# Fitting a nanobody to a helical site on a DUF2267 protein

The site on this DUF2267 domain-containing protein posed a problem of mixed chemistry. Its helices and loops placed aliphatic and aromatic side chains among charged and polar ones, so a binder had to cover greasy surface without burying polar groups that had no partner.

Target sequence: MPHHGFYAKVCQGMPALIHQWLTHGRGDADRLALILAETARVAGLGDPGETPDGNTLSLWARGNGAEPPHWAVRTALFLLVQMPAKPVPDTDTEACAWAYCWLRNRDFHDRDAALAALPEHLREVMAPAITAAWNDRQGLRLV

Starting nanobody (VHH): EVQLVESGGGVVQPGGSLRLSCVASRIDFSKSMMAWYRQTPGNQRDWLATIMSEGFAYYADSVKGRFTVSRDNAKNTVYLQMNSLRPEDTALYYCRDLIRSYWGQGTLVTVSS

A model of the two together, with the target as the first chain:
Amino acid sequence: MPHHGFYAKVCQGMPALIHQWLTHGRGDADRLALILAETARVAGLGDPGETPDGNTLSLWARGNGAEPPHWAVRTALFLLVQMPAKPVPDTDTEACAWAYCWLRNRDFHDRDAALAALPEHLREVMAPAITAAWNDRQGLRLV
Amino acid sequence: EVQLVESGGGVVQPGGSLRLSCVASRIDFSKSMMAWYRQTPGNQRDWLATIMSEGFAYYADSVKGRFTVSRDNAKNTVYLQMNSLRPEDTALYYCRDLIRSYWGQGTLVTVSS
């Protein structure tokens, strides 16, 4: 079934999110894949199964390769928001992927709480995407 | 042969601070991913923070902003600086080598008036 609406933007942005981890993480692709898998396990961000190799991680980042699994994009965001380099999403579709993961990585009482919990450098750039992600999540629950 | 020994636990008042240490022996510390956990009675061990050999550290949401993990590779030691302590931080604190899955014996932190 093709993706549409907000989730289609999320899916379009997921490779860019993984690419941010490849760009800002320290180490070769194999080590960056190991860090993702181990972090997902300890932080409860999904089950990676076997640890992917660096080639798999690189394919996820290309956007025309294998679709990134949700555990990997959730974990990449969890790490990116803590990085000293303070990376930000480069495009609207990437920001949608960031917002989607942010709302899944924690429970928030309302939209304002979700925004306030972001690191300060992300609040302005993420505000439209957080609003869209919040409304999308509420709309699905009303059906 | 590999040993991880935590120390620095004790009794502290709410709002106080403690610094825990974990000394590793017989391990290639320079390539390790070292983590801190804590355990309250009747519960599983909760992951708190990880620090990679390169110095990049990351945290569980429950402790971010209050706890800081650091390492001194020359001393084979990882530290957990705990600030603004609360009664709910009372627990047995463990260090762990994530890759090799070795655990320390734990050091007790009690936060009470």

All structures and outcomes here were computed, so the verdicts reflect predictions rather than measured affinities. Residues are numbered sequentially along each chain, not by an antibody scheme. Every change was made in the binder, and each mutant was compared with the baseline, the best design up to that point.

## S32L, F56K, Y58K and L98E

In the binder's CDR2, Phe56 lay against target Leu79, Met83 and Pro84, while Tyr58 hydrogen-bonded to target Thr39 and touched Leu79 and Gln82. Ser32 in CDR1 grazed target Arg31, and Leu98 in CDR3 grazed target Val42.

With all four replaced, predicted binding was far weaker, and no reliable pose emerged. Putting charges against largely nonpolar surface was probably costly, though no single change could be blamed.

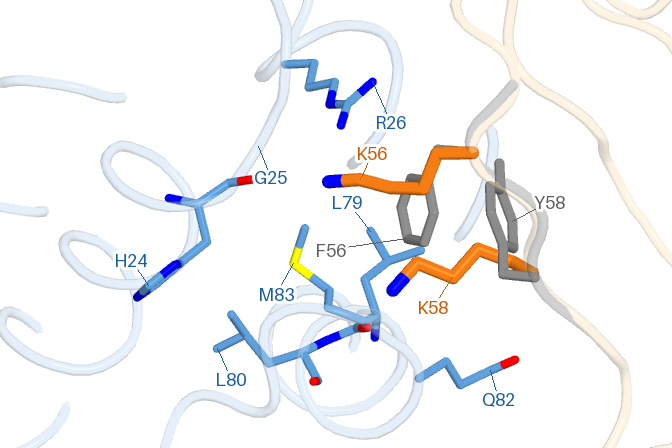
Y58K and F56K are overlaid on the baseline pose near target Leu79, Gln82 and Met83, with old side chains gray, new ones orange and target residues blue. These views use one predicted model apiece and draw its polar contacts as dashes; the text follows the consensus of the predictions, so the two can differ.

## Y58R and Y59D

This mutant replaced adjacent CDR2 tyrosines. Tyr58 bonded to target Thr39, and Tyr59 made a backbone hydrogen bond to target Gln82.

Predicted affinity fell sharply, and the binder could not be placed with confidence. A backbone bond can in principle survive a new side chain, so losing the Tyr58 ring seemed the likelier cause, although Asp59 may have disturbed the local structure.

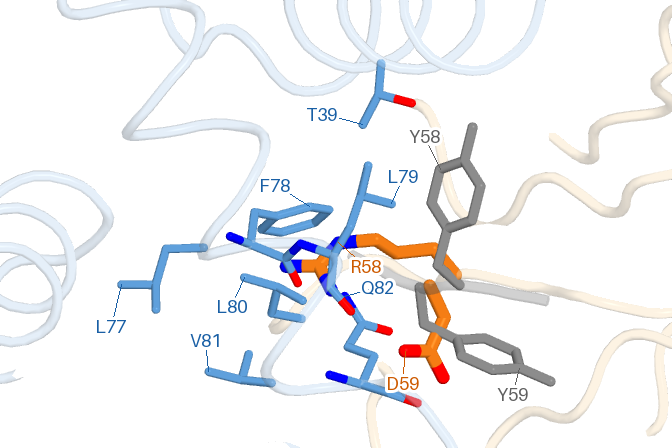
Y58R and Y59D are superimposed on the baseline pose beside target Thr39, Leu79 and Gln82.

## M52S

Met52 in CDR2 rested on Ile35 of a target helix. Shortening it to serine was predicted to strengthen binding, and M52S entered the baseline.

Ser52 only brushed target Ile35, so the contacts did not explain the gain. The long, flexible methionine may have fitted awkwardly, which would not mean that the position needed a small or polar residue.

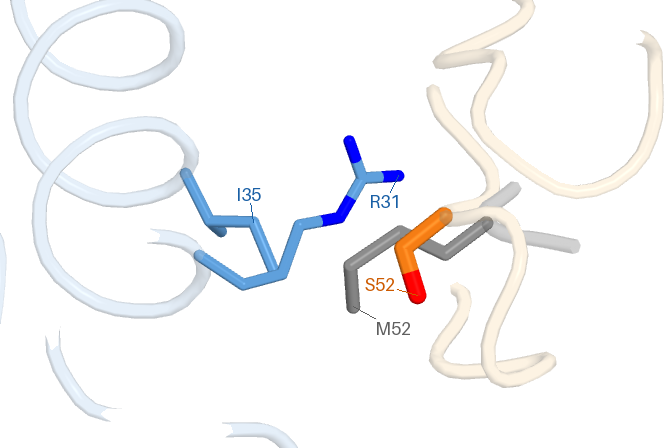
M52S is shown with target Arg31 and Ile35.

## F56Y and L98N

In the new baseline, binder Phe56 sat against target Trp21, Leu79 and Met83, and binder Leu98 against target Val42. The changes added a hydroxyl to the ring and swapped the leucine for an amide.

The mutant was predicted to bind far worse and had no dependable pose. Both changes brought polar groups to hydrophobic contacts, where shedding water may have cost more than it returned.

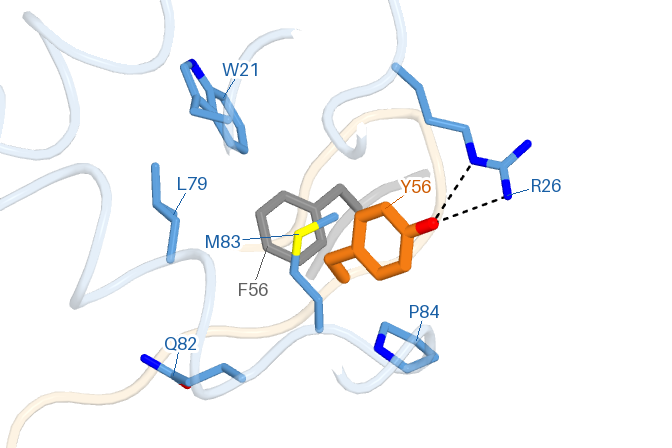
F56Y appears among target Trp21, Leu79, Met83 and Pro84.

## Y58M

Binder Tyr58, which hydrogen-bonded to target Thr39 and lay against Leu79, was changed on its own to methionine. Predicted binding was much weaker.

Met58 still reached both target residues, but the hydrogen bond was gone. Hydrophobic contact alone was apparently not enough here, which suggested a need for the rigid ring, its hydroxyl or both.

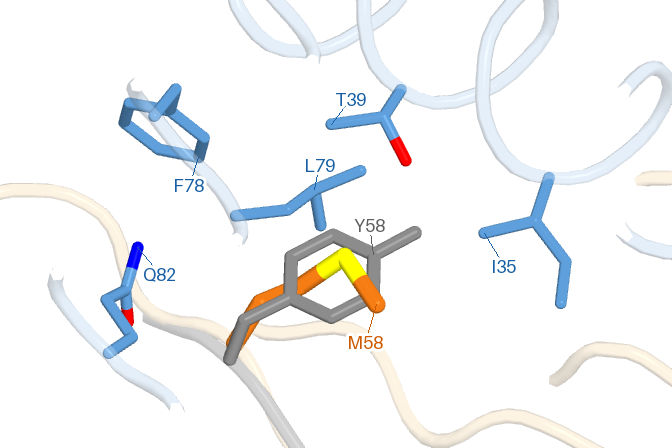
Y58M is drawn with target Thr39, Phe78, Leu79 and Gln82.

## S32V and S53H

Both binder serines faced target Arg31: Ser32 made glancing contact, and Ser53 in CDR2 formed a hydrogen bond. With valine and histidine in their places, predicted affinity was essentially unchanged, and the baseline was kept.

Val32 had no persistent target contact, while His53 leaned on Arg31 without the hydrogen bond. The new packing may have offset the lost bond.

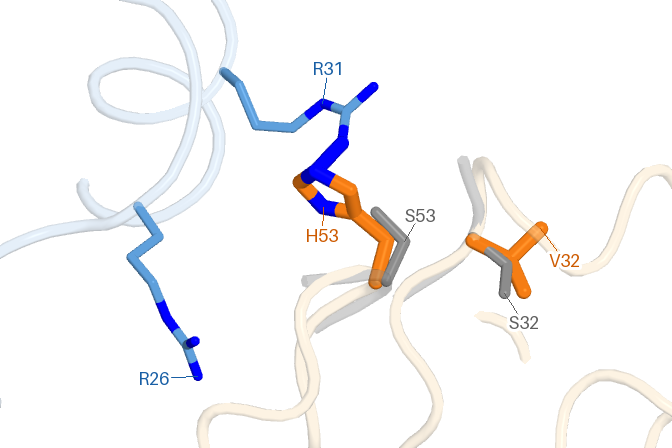
S53H and S32V are shown near target Arg26 and Arg31.

## M33Y and Y58F

Met33 in CDR1 touched target Ile35 and Glu38. It became tyrosine, while binder Tyr58, the partner of target Thr39, lost its hydroxyl. The pair was predicted to weaken binding.

Tyr33 kept only Ile35, and Phe58 left Thr39 to lie against target Leu79, Gln82 and Met83. Elsewhere, binder Glu54 lost its salt bridge to target Arg31, and binder Leu98 shifted from target Val42 to Glu38. The loss was milder than with Y58M, consistent with the ring doing part of tyrosine's work, but M33Y clouded that comparison.

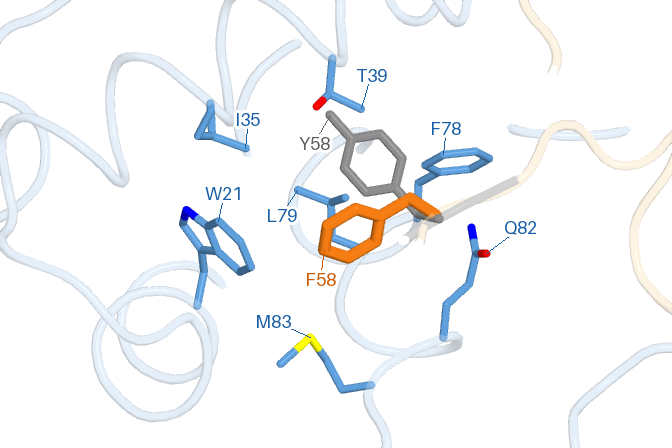
Y58F is pictured with target Thr39, Leu79, Gln82 and Met83.

## L98G

This change removed the CDR3 side chain that rested on target Val42. Predicted affinity fell steeply.

No trustworthy pose remained. Glycine both takes away hydrophobic surface and loosens the backbone, so the damage may have come from the shape of CDR3 as much as from the missing contact.

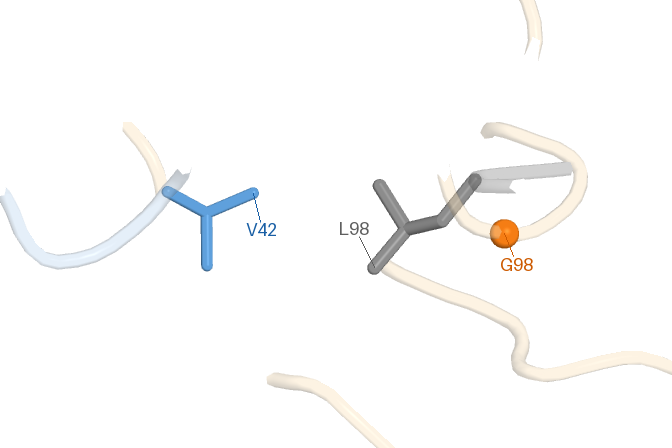
L98G is overlaid on the baseline pose next to target Val42.

## K31W, M33W, Y58M and R96W

In CDR1, Lys31 made a backbone hydrogen bond to target Arg31, and Met33 touched target Ile35 and Glu38. Binder Tyr58 bonded to target Thr39, and Arg96 in CDR3 skimmed target Val42.

The mutant was far inferior by the score, and its placement was uncertain. Y58M had been very damaging alone and could have accounted for this, so little could be learned about the tryptophans.

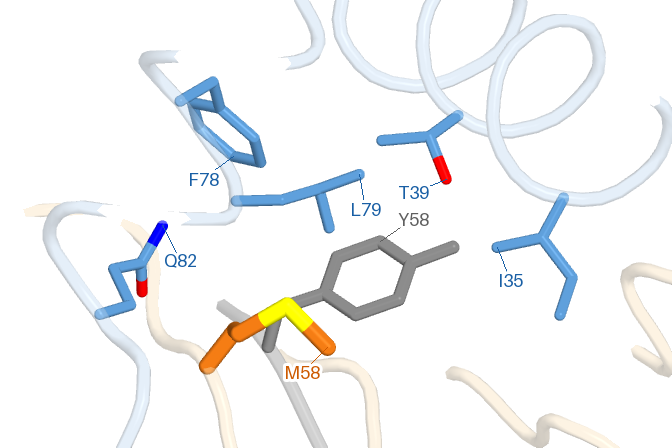
Y58M is shown beside target Ile35, Thr39 and Leu79.

## S32R

Binder Ser32, at the edge of contact with target Arg31, became arginine. This single change was predicted to weaken binding greatly.

There was no reliable pose to inspect. A long, positively charged side chain beside the target's arginine could plausibly have caused repulsion, crowding or both.

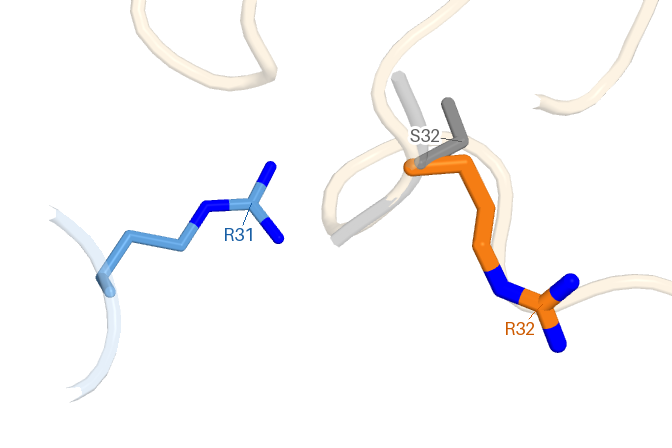
S32R is laid onto the baseline pose by target Arg31.

## E54D

Glu54 in CDR2 lay against target Arg26 and Arg31 and formed a salt bridge with the latter. Aspartate offered the same charge on a chain one carbon shorter. Predicted binding was far weaker.

Asp54 touched only Arg26, and binder Leu98 also lost contact with target Val42. Shorter reach or a shift in the loop may have unsettled the wider interface, so the salt bridge need not have been the whole explanation.

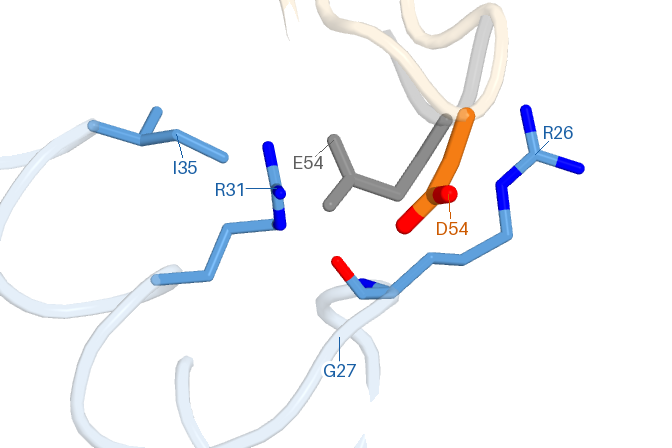
E54D appears with target Arg26, Gly27, Arg31 and Ile35.

## R96I and L98D

Both CDR3 residues faced target Val42, Arg96 marginally and Leu98 more closely. With isoleucine and aspartate there, the mutant was predicted to bind much worse.

It yielded no convincing pose. A carboxylate would be a poor neighbor for valine, in keeping with the earlier polar replacements of Leu98, although R96I may have contributed.

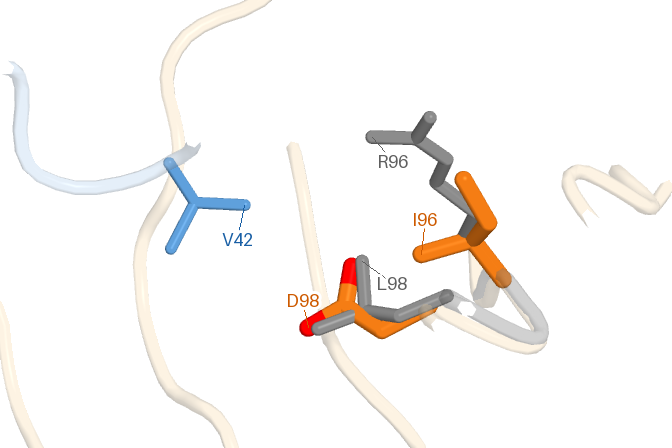
L98D and R96I are superimposed on the baseline pose near target Val42.

## S32A, S52L, F56W and I99L

Binder Ser32 and Ser52 made only light contact with target Arg31 and Ile35, respectively. Binder Phe56 lay against target Trp21, Leu79 and Met83, and Ile99 in CDR3 touched target Leu34. Predicted affinity rose greatly, and all four changes were carried forward.

Leu52 settled onto Ile35. Trp56 kept the old ring's partners, added target Gln82 and Pro84, and hydrogen-bonded to the Gln82 backbone. Leu99 reached target Glu38 as well as Leu34. Ala32 had no lasting contact, and binder Leu98 came off target Val42. Fuller hydrophobic packing was a likely source of the gain, but the credit could not be divided among the changes.

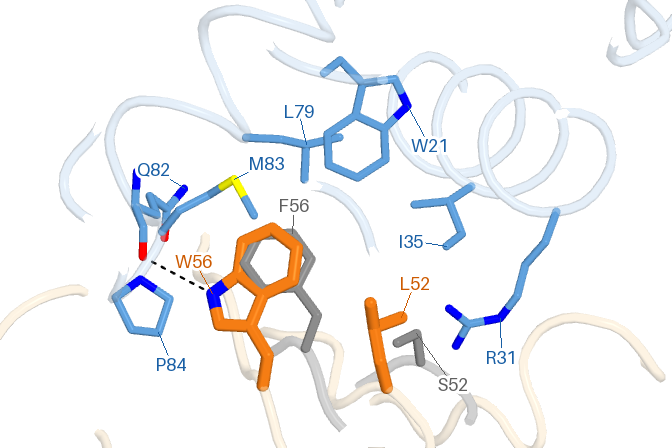
F56W and S52L are shown with target Trp21, Ile35, Leu79, Gln82 and Met83.

## Y58R and L99E

Binder Tyr58 still bonded to target Thr39 and touched Leu79 and Gln82, while binder Leu99 lay against target Leu34 and Glu38. Making both charged left predicted binding far weaker.

The binder had no well-defined position. Arginine probably could not reproduce tyrosine's fit, and Glu99 may have been repelled by target Glu38.

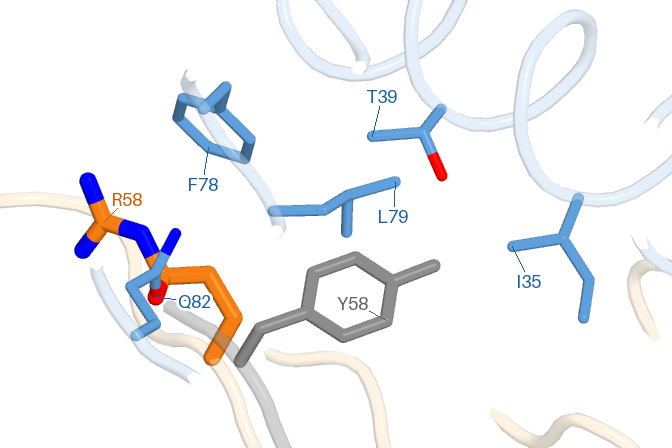
Y58R is drawn near target Thr39, Phe78, Leu79 and Gln82.

## A32S and W56F

These changes restored two starting residues. Binder Ala32 had no stable target contact, whereas Trp56 covered the target patch around Trp21 and Met83 and bonded to the Gln82 backbone. The mutant was predicted to bind better and became the baseline.

Phe56 touched the same residues without that hydrogen bond, and Ser32 again grazed target Arg31. Binder Lys31 regained its backbone bond to Arg31, and binder Met33 and Leu98 returned to target Glu38 and Val42, respectively. Binder Glu54 lost its salt bridge to Arg31. The two reversions may have let the loops seat better together, and they pointed to Leu52, Leu99 or both as the source of the earlier gain.

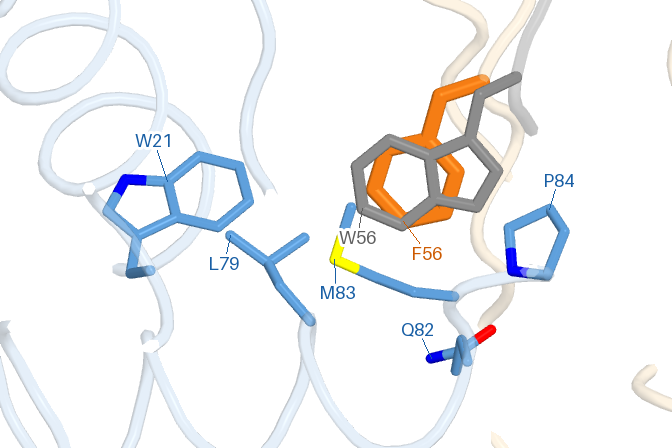
W56F is pictured among target Trp21, Leu79, Gln82, Met83 and Pro84.

## R96L

Binder Arg96, which scarcely reached target Val42, became leucine. Predicted affinity stayed about level, and the change was not kept.

Leu96 made no consistent target contact. The arginine thus seemed to contribute little, which made L98D the more probable culprit when it was paired with R96I.

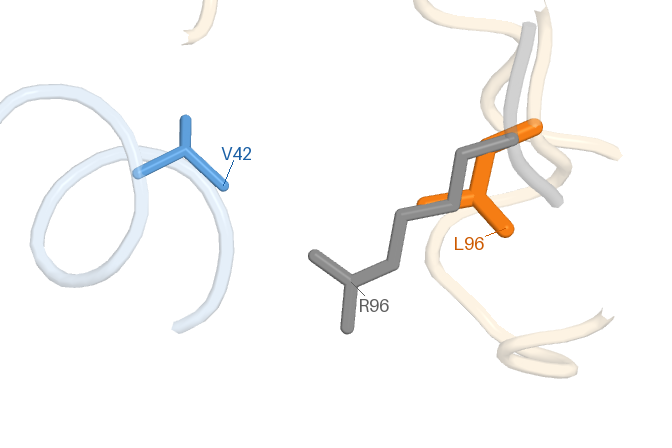
R96L is shown with target Val42.

## S32A and E54S

Binder Ser32 brushed target Arg31, and binder Glu54 now touched only target Arg26. With alanine and serine substituted, predicted affinity fell.

Ala32 lost the light contact, while Ser54 still met Arg26. Removing a negative charge near the target's arginines may have cost attraction even without a salt bridge, though S32A could have shared the blame.

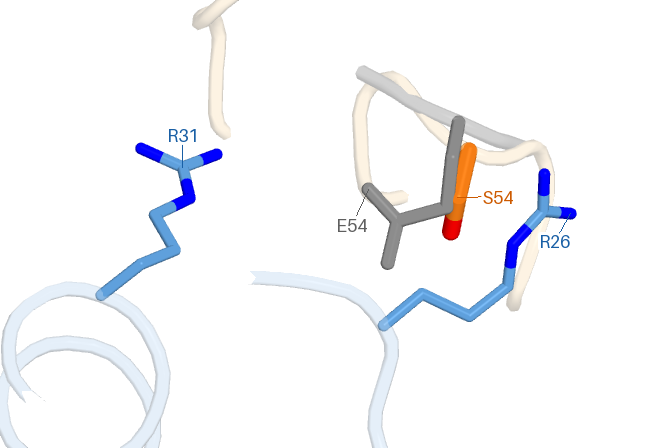
E54S appears beside target Arg26 and Arg31.

## The final design: M52L and I99L

The best design was the baseline produced by A32S and W56F. It differed from the start only by M52L and I99L, yet its predicted binding was far stronger, and its interface was modelled with confidence.

Final sequence: EVQLVESGGGVVQPGGSLRLSCVASRIDFSKSMMAWYRQTPGNQRDWLATILSEGFAYYADSVKGRFTVSRDNAKNTVYLQMNSLRPEDTALYYCRDLLRSYWGQGTLVTVSS

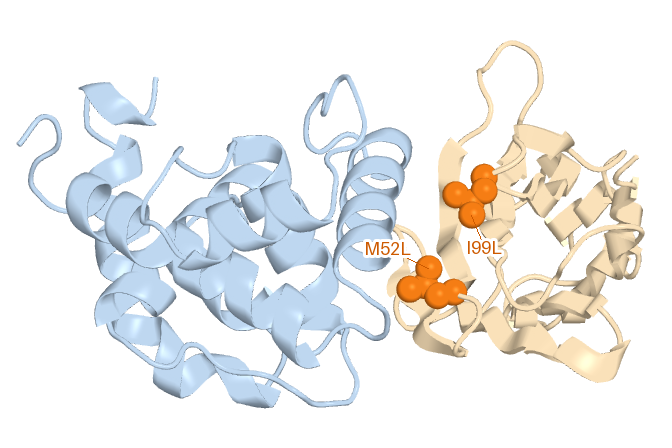
The whole final complex is shown with the target pale blue, the binder pale orange and the side chains of M52L and I99L as orange spheres.

## What this target wants from a binder

The predictions favored an aromatic core in CDR2. Tyr58 supplied a ring against target Leu79 and Gln82 and a hydrogen bond to Thr39, and every mutant that replaced it was predicted to bind worse. Phe56 covered the target's Trp21, Leu79, Met83 and Pro84 patch, where tryptophan was also accommodated.

Around that core, the predictions favored nonpolar side chains on the target's helical surface: binder Leu52 and Met33 on Ile35, Leu98 on Val42, and Leu99 on Leu34. The framework also took part, although it was never varied. Its Trp47 lay on target Val42, Ala43 and Phe78, Asp61 formed a salt bridge with target Arg106, and Lys64 touched target Gln82.

Near target Arg26 and Arg31, the favored binder residues were glutamate at 54 and a small side chain at 32, while positions 53 and 96 showed some tolerance. The predictions argued against arginine at 32, aspartate at 54 and glycine at 98. They also disfavored charge at 56, 58, 98 and 99 and added polarity at 56 and 98, though that evidence came only from combined changes.